# Tuning a minibinder against a Bacillus DUF6843 protein

The target is a DUF6843 domain-containing protein from an unclassified Bacillus, possibly just one domain of it: MKKMTIWGLIIISILVSWYWLEKNKPYDEVFMIPKGYKGCVNVVYEIQGVPPLEVKDHSIQYKVDHDGILLTSSPPDFGWEGKESSGLHDIEYFYIDEEGAKTKEIPEDKIGPTVLGEHSENGKILSKRLTFSVNNKGASCDQNFEELEKKVNEKLRVD

The starting design is a 70-residue minibinder: MPVFKYPLKPGSTLKLLIQGIFIEVVYDEDGEPLLKVRVSPFDPDDEWEPYESSGEVTVDATDDIVVVRA

Backbone model:
Amino acid sequence: MKKMTIWGLIIISILVSWYWLEKNKPYDEVFMIPKGYKGCVNVVYEIQGVPPLEVKDHSIQYKVDHDGILLTSSPPDFGWEGKESSGLHDIEYFYIDEEGAKTKEIPEDKIGPTVLGEHSENGKILSKRLTFSVNNKGASCDQNFEELEKKVNEKLRVD
Amino acid sequence: MPVFKYPLKPGSTLKLLIQGIFIEVVYDEDGEPLLKVRVSPFDPDDEWEPYESSGEVTVDATDDIVVVRA
């Protein structure tokens, strides 16, 4: 092993470090909302039989359905499980057209506070949800689990 | 001002994160709510503290519903 091998080890170490930094940086988030939608958006995590969230350019893509509900098999990262999803990252909100193309960015003052929620009964987790309102000042977001479960079941049976 | 309503049953637990505040509502078998807050940072091993209302977030829990105002 020659003294030139020290430079090779340094280069490999730099590449490995750069790879891990890129892999571990926080993901950005993009919410795509159907054009003209006003109301509450609910993302329901860990639903079997539906696609995981797509990732493009280190950005998680949330394509919300026309009823304001997105079902995904992906797990959430709510932070209370000892996983810092977080670090600083960008969150963007867009309207999309019927073809799914982004059209107009939704101003942040039209987006209500985001609530991350986990509901359990007798030690069994029943739902993990992310909720916010779009252009819906003064309206409440009803989080009735039974009503949401009915909507989820209806969406899973779409013919 | 958004309002979030969570109808719940005895034996439920509701964990919420809103505006940097962790809130846990636990309903015992008798249906009595216990409202707890975690202080930042978000660490599952952190000690829970009794909830004190913040000026920007209010949480009201009864025997069958939790209402969050932000």

The site centers on two target strands. Binder strand 1 pairs with the target backbone at Cys141 and Gln143, while strand 2 runs along Leu116 to Ser120, near the Trp80 loop. Nothing here was tested at the bench: all structures and effects on binding are computed. Each mutant is built from, and compared with, the working design, the best one so far.

## 1. K9R + L14F + P44I

Binder Lys9 forms a salt bridge with target Glu146, Leu14 touches His119, and Pro44 meets Glu81 and Gly82. What happens when all three grow larger?

Prediction: The mutant is expected to bind more weakly, and its placement is uncertain. Arginine keeps the charge, so shape may matter, but no single mutation can be blamed.

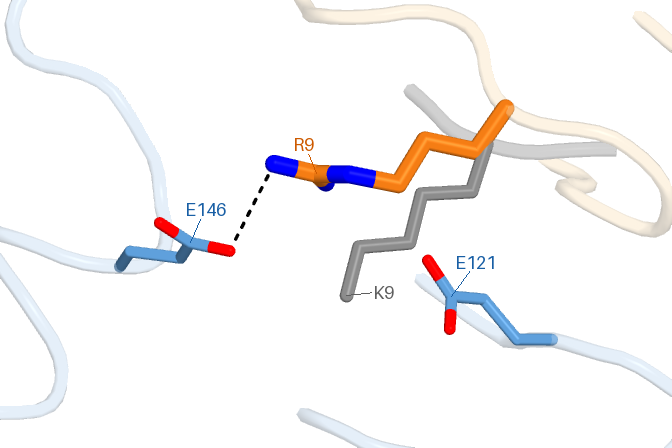
K9R near target Glu121 and Glu146, with the old side chain gray, the new one orange and target residues blue. Each close-up shows one of several predicted models, with close polar atoms joined by dashes; only those that persist from model to model count as bonds in the text.

## 2. K5N + I18M

Binder Lys5 makes backbone hydrogen bonds with target Cys141 and Gln143, and Ile18 rests on Val115. How do asparagine and methionine fare?

Prediction: They are expected to reduce affinity sharply, leaving no reliable bound structure. Both favor strands less than the residues they replace, which may loosen the pairing.

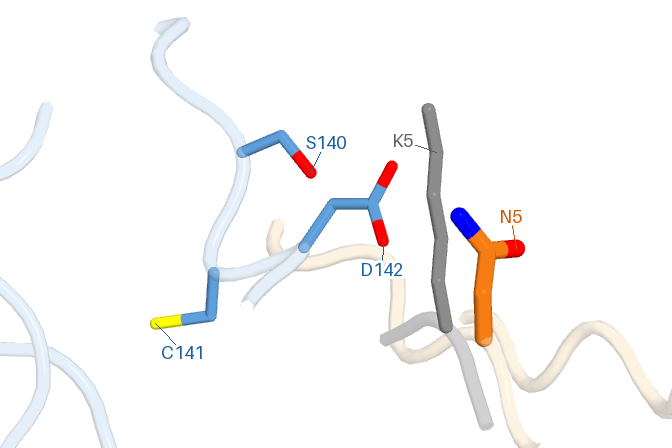
K5N beside target Ser140, Cys141 and Asp142.

## 3. K9Y + K15Y + L17S

Binder Lys9 pairs with target Glu146. Lys15 and Leu17 lie against target Trp80 and bond to the backbone of Glu118 and Leu116, respectively. What do two tyrosines and a serine do?

Prediction: Binding is predicted to be far worse, with no dependable pose. Losing two positive charges near glutamates, along with some nonpolar cover for Trp80, could explain it.

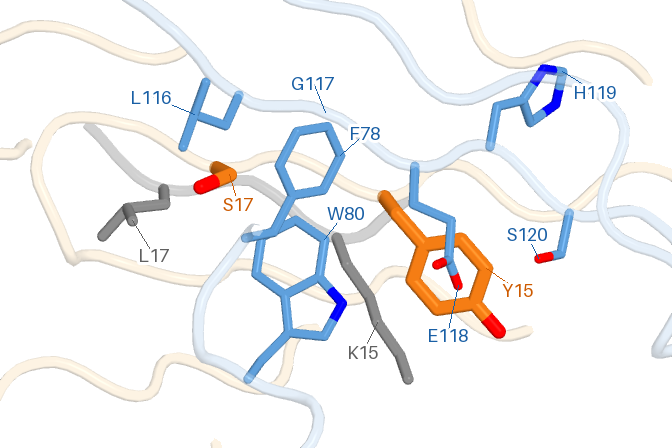
L17S and K15Y, overlaid on the working design's pose, near target Trp80, Leu116 and Glu118.

## 4. P7A + L16F + L17F

Binder Pro7 touches target Asn144, Leu16 touches Val115, and Leu17 touches Trp80. What if the proline becomes alanine and both leucines turn aromatic?

Prediction: This is expected to hurt, and the mutant cannot be placed with confidence. The rings may fit poorly, or the strand may miss proline's rigidity.

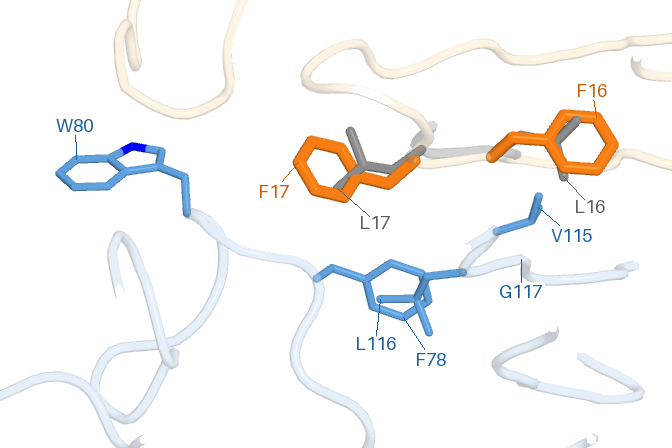
L17F and L16F near target Trp80, Val115 and Leu116.

## 5. S12V + L17R + A70L

Binder Ser12 hydrogen-bonds to target His119, Leu17 sits against Trp80, and Ala70 meets Pro113. How does the interface take these replacements?

Prediction: The mutant is predicted to bind worse. Val12 touches target Glu121, which also gains a salt bridge from Lys9, and Leu70 stays on Pro113. Arg17 trades Trp80 packing for a hydrogen bond to the target's Phe78 backbone. Binder Val3 and Lys5 lose their backbone bonds to Cys141, and Leu8 leaves His119, losses that probably outweigh the gains.

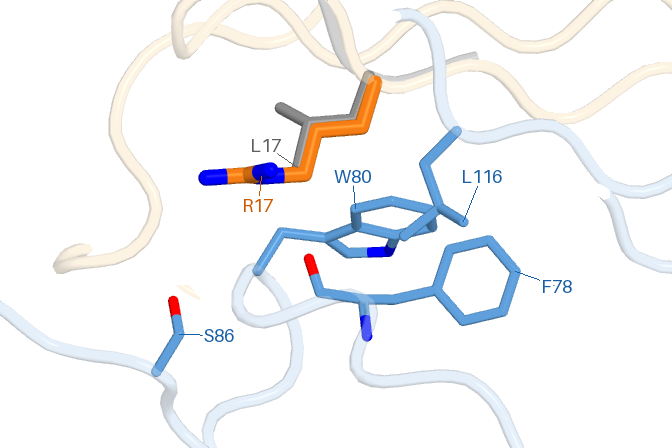
L17R among target Phe78, Trp80 and Leu116.

## 6. M1G + V3E + T13E

Binder Met1 only grazes target Gly138, while Val3 and Thr13 bond to the backbone of Cys141 and Ser120. What follows from a glycine and two glutamates?

Prediction: Affinity is expected to stay about the same. Gly1 makes no lasting contact, and Glu3 adds one with target Ser140. Both backbone bonds survive, which may explain the tolerance.

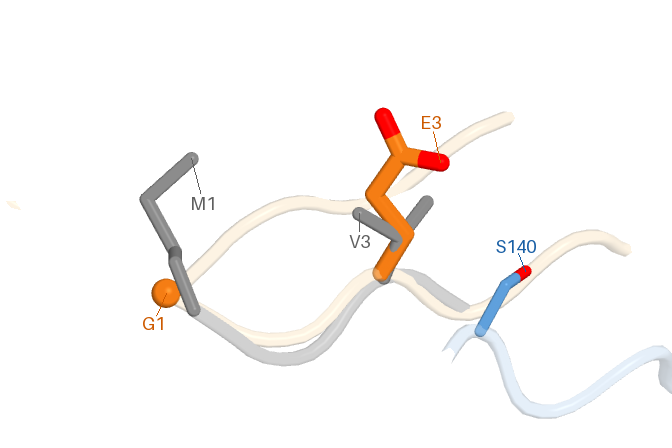
V3E and M1G, with target Ser140.

## 7. T13A + I18V + F42L

Binder Thr13 pairs with target Ser120, Ile18 touches Val115, and Phe42 has no stable partner. What does shrinking all three do?

Prediction: The mutant is predicted to bind more tightly and becomes the working design. Ala13 and Val18 keep the old contacts. Leu42 reaches target Gly79 and Glu84 and bonds to the Gly82 backbone, while binder Lys15, Phe22 and Pro41 pick up Glu81. A closer fit to this target loop may be responsible, though no mutation is tested alone.

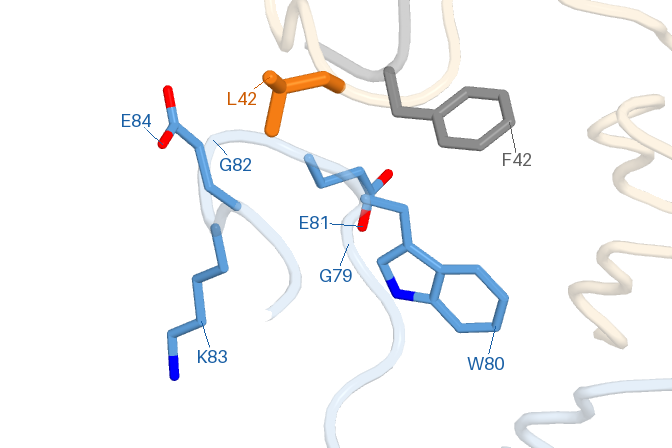
F42L beside the target loop from Gly79 to Glu84.

## 8. K15S + L17R + F22E

Binder Lys15, Leu17 and Phe22 all touch target Trp80, and Lys15 forms a salt bridge with Glu81. What is the effect of serine, arginine and glutamate here?

Prediction: A large drop in affinity is expected, and no trustworthy pose emerges. Trp80 probably loses its nonpolar surroundings, and Glu22 may repel target Glu81.

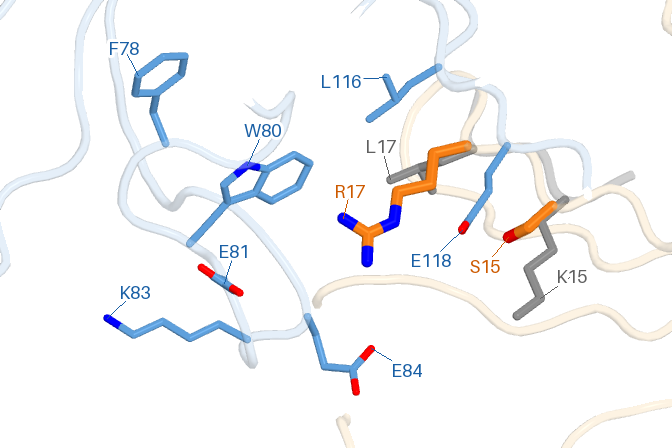
L17R and K15S near target Trp80, Glu81 and Glu118.

## 9. K5E + A13V + K15G

Binder Lys5, Ala13 and Lys15 all pair with the target backbone, and Lys15 also contacts Trp80 and Glu81. How does this trio of mutations perform?

Prediction: It is predicted to bind much more weakly, with no clear bound arrangement. Glycine removes a side chain and makes the strand floppier, while Glu5 adds negative charge near an acidic surface. Either could contribute.

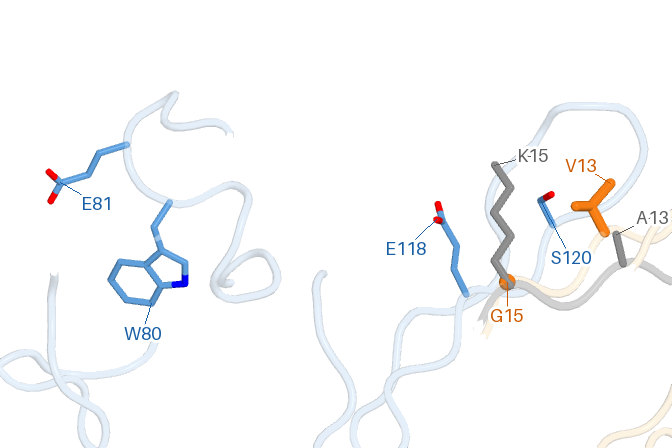
K15G and A13V near target Trp80, Glu81, Glu118 and Ser120.

## 10. F4H + A13I + V18I

Binder Phe4 nestles against target Val115, Thr131 and Cys141. Ala13 pairs with Ser120, and Val18 touches Val115. What do a histidine and two isoleucines bring?

Prediction: They are expected to hurt badly. All three keep their partners and binder Ser12 gains a hydrogen bond to target Glu121, but Lys15, Pro41 and Leu42 lose contacts with Glu81 or Gly82. Polar histidine may suit the largely nonpolar patch poorly, though the contacts do not settle the cause.

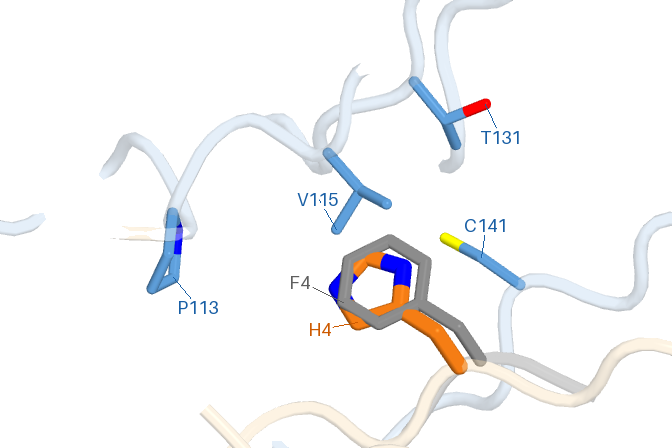
F4H among target Pro113, Val115, Thr131 and Cys141.

## 11. K9Y + K15Y

Binder Lys9 now forms salt bridges with target Glu121 and Glu146, and Lys15 with Glu81. What happens when both become tyrosine and Leu17 stays?

Prediction: Far weaker binding is predicted, without a credible pose. The pair is costly even without L17S, plausibly because tyrosine cannot form salt bridges.

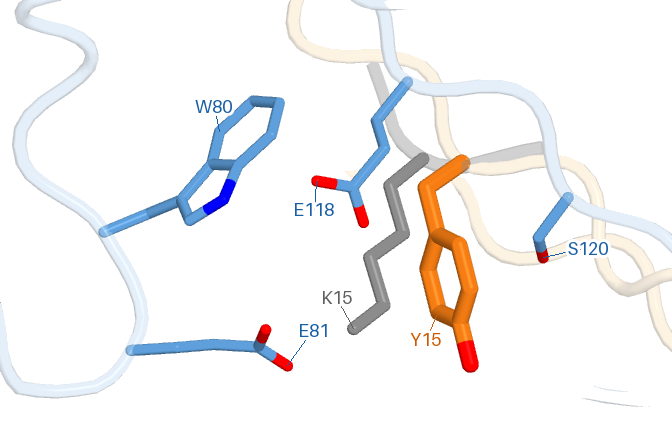
K15Y, overlaid on the working design's pose, near target Trp80, Glu81 and Glu118.

## 12. P2M + S53E

Binder Pro2 touches target Pro113, while loop residue Ser53 makes no persistent contact. How do methionine and glutamate compare?

Prediction: They are expected to enhance affinity, and both enter the working design. Met2 spans target Pro113 and Ser133, whereas Glu53 stays off the interface. Binder Pro41 and Leu42 lose their backbone bonds to the target loop. Methionine's longer reach is a plausible reason for the gain, but is not isolated.

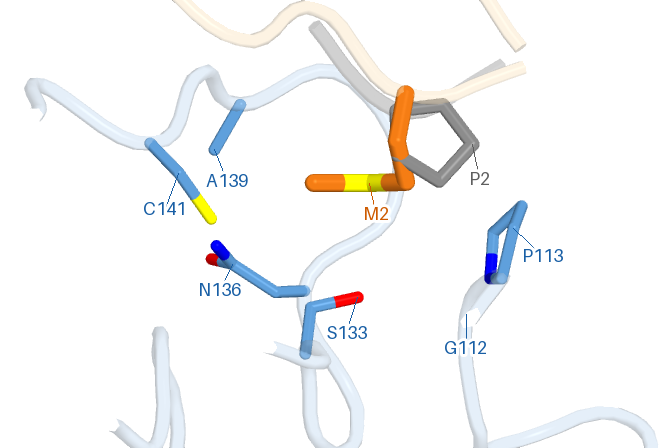
P2M near target Pro113, Ser133 and Ala139.

## 13. M2L + F4Y

Binder Met2 lies across target Pro113 and Ser133, and Phe4 against Val115, Thr131 and Cys141. What do two conservative swaps do?

Prediction: The mutant is predicted to bind worse. Tyr4 keeps its packing and adds a hydrogen bond to the target's Pro113 backbone, and Lys9 regains Glu121. Leu2, however, only brushes its neighbors. Looser packing there, or the cost of burying a hydroxyl, may be responsible.

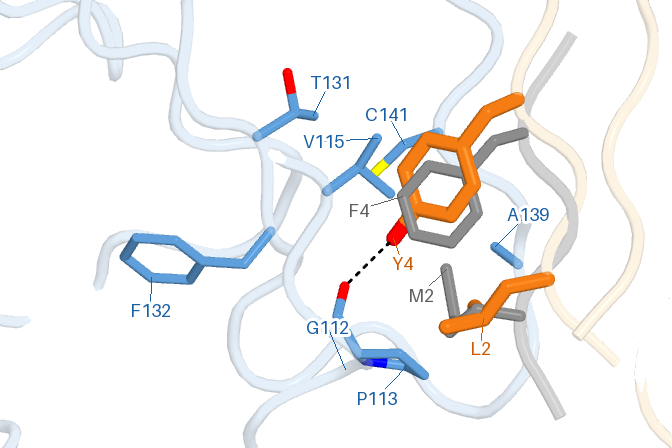
M2L and F4Y near target Pro113, Val115, Thr131 and Cys141.

## 14. M2P + A13T + F22P

Binder Met2 touches target Pro113 and Ser133, Ala13 pairs with Ser120, and Phe22 meets Trp80 and Glu81. What if the first two revert and the third becomes proline?

Prediction: Affinity is expected to fall steeply. Thr13 keeps its bond, but Pro2 loses target Ser133, Val3 loses Ser140, and Pro22 retains only Trp80. Proline also lacks a backbone NH and may distort binder strand 3.

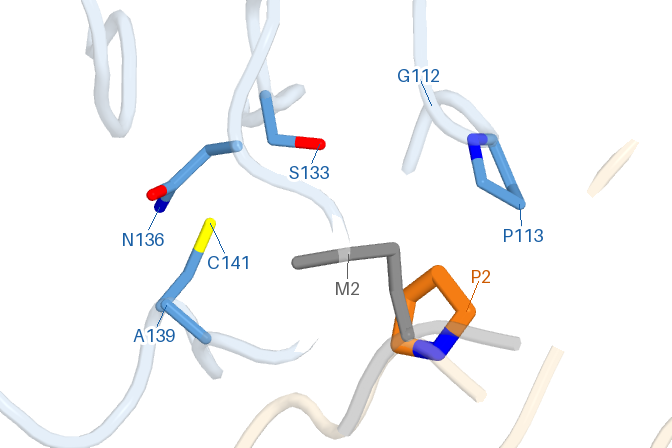
M2P near target Pro113, Ser133 and Ala139.

## 15. K15R + L16K + L17I

Binder Lys15 contacts target Trp80 and Glu118, Leu16 rests on Val115, and Leu17 meets Trp80 and Leu116. How does this rewritten stretch of strand 2 fare?

Prediction: It is predicted to bind far worse, and its position is unresolved. Placing charged Lys16 against nonpolar Val115 is a likely cost, though the two milder swaps may contribute.

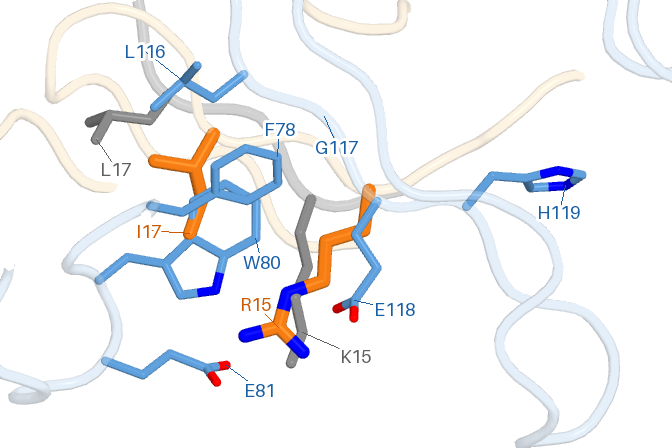
K15R and L17I, overlaid on the working design's pose, near target Trp80, Leu116 and Glu118.

## 16. V3E + V18I + S40E

Binder Val3 touches target Ser140 and pairs with Cys141, Val18 contacts Val115, and Ser40 has no steady partner. What do two glutamates and an isoleucine do?

Prediction: They are expected to help, and all three join the working design. Glu3 adds a backbone bond to target Ala139, and Ile18 reaches Pro113 as well as Val115. Glu40 stays clear of the target, but binder Arg38 gains a salt bridge with Glu81. V3E and V18I appeared earlier in mutants without a gain, so any benefit seems to depend on context.

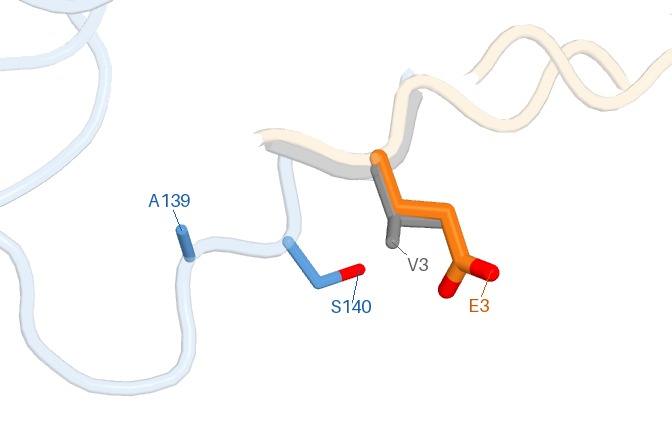
V3E beside target Ala139 and Ser140.

## 17. M2W + K15N + W48L

Binder Met2 fits against target Pro113, Ser133 and Ala139. Lys15 and Trp48 both touch target Trp80, and Trp48 also meets Glu81. What comes of changing all three?

Prediction: Much weaker binding is expected, with no convincing pose. Tryptophan may be too bulky at position 2, while the smaller residues could leave Trp80 exposed.

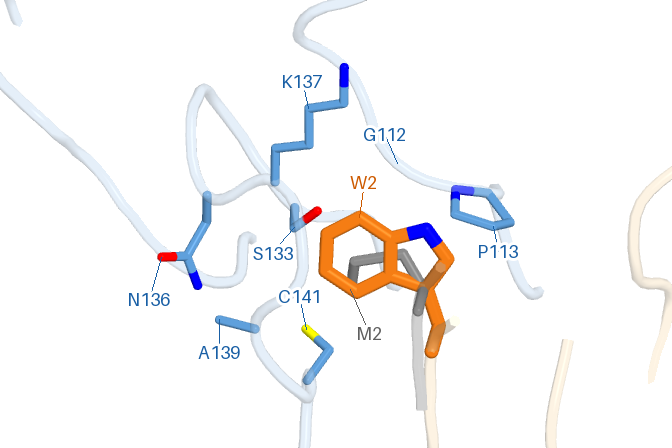
M2W near target Pro113, Ser133 and Ala139.

## What does this target want from a binder?

The best design overall is mutant 16: MMEFKYPLKPGSALKLLIQGIFIEVVYDEDGEPLLKVRVEPLDPDDEWEPYEESGEVTVDATDDIVVVRA

It carries P2M + V3E + T13A + S40E + F42L + S53E, with position 18 back at isoleucine. It is predicted to bind far better than the start, through a confidently modelled interface.

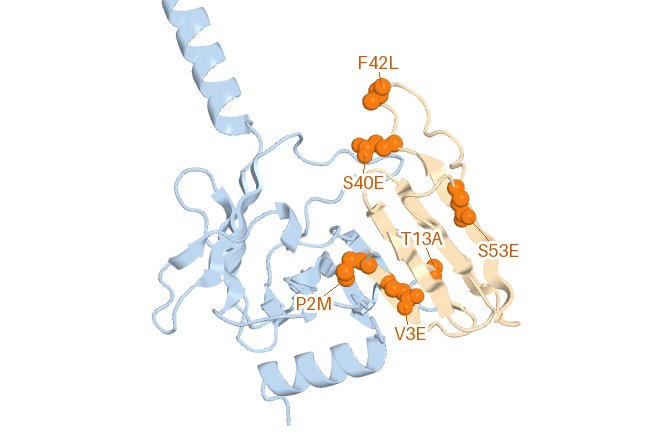
The final complex, with the target pale blue, the binder pale orange and side chains that differ from the start as orange spheres.

The predictions favor two strands paired with the target backbone: binder positions 3 and 5 along target Ala139 to Gln143, and 11, 13, 15 and 17 along Leu116 to Asn122. Alanine suffices at 13, and glutamate suits 3.

They also favor nonpolar packing. Flexible Met2 lies by target Pro113 and Ser133, while Phe4, Leu16 and Ile18 gather around Val115. Leu17, Phe22, Trp48 and Lys15 surround target Trp80. Positive charges meet the glutamates, with binder Lys9 at Glu121 and Glu146, and Lys36 and Arg38 at Glu81.

The predictions argue against replacing Lys5, Lys9, Lys15 or Leu17, adding polar groups at 4 or 16, and putting proline or glutamate at 22. Every mutant with such a change is predicted to bind worse, although each carries other mutations that may share the blame.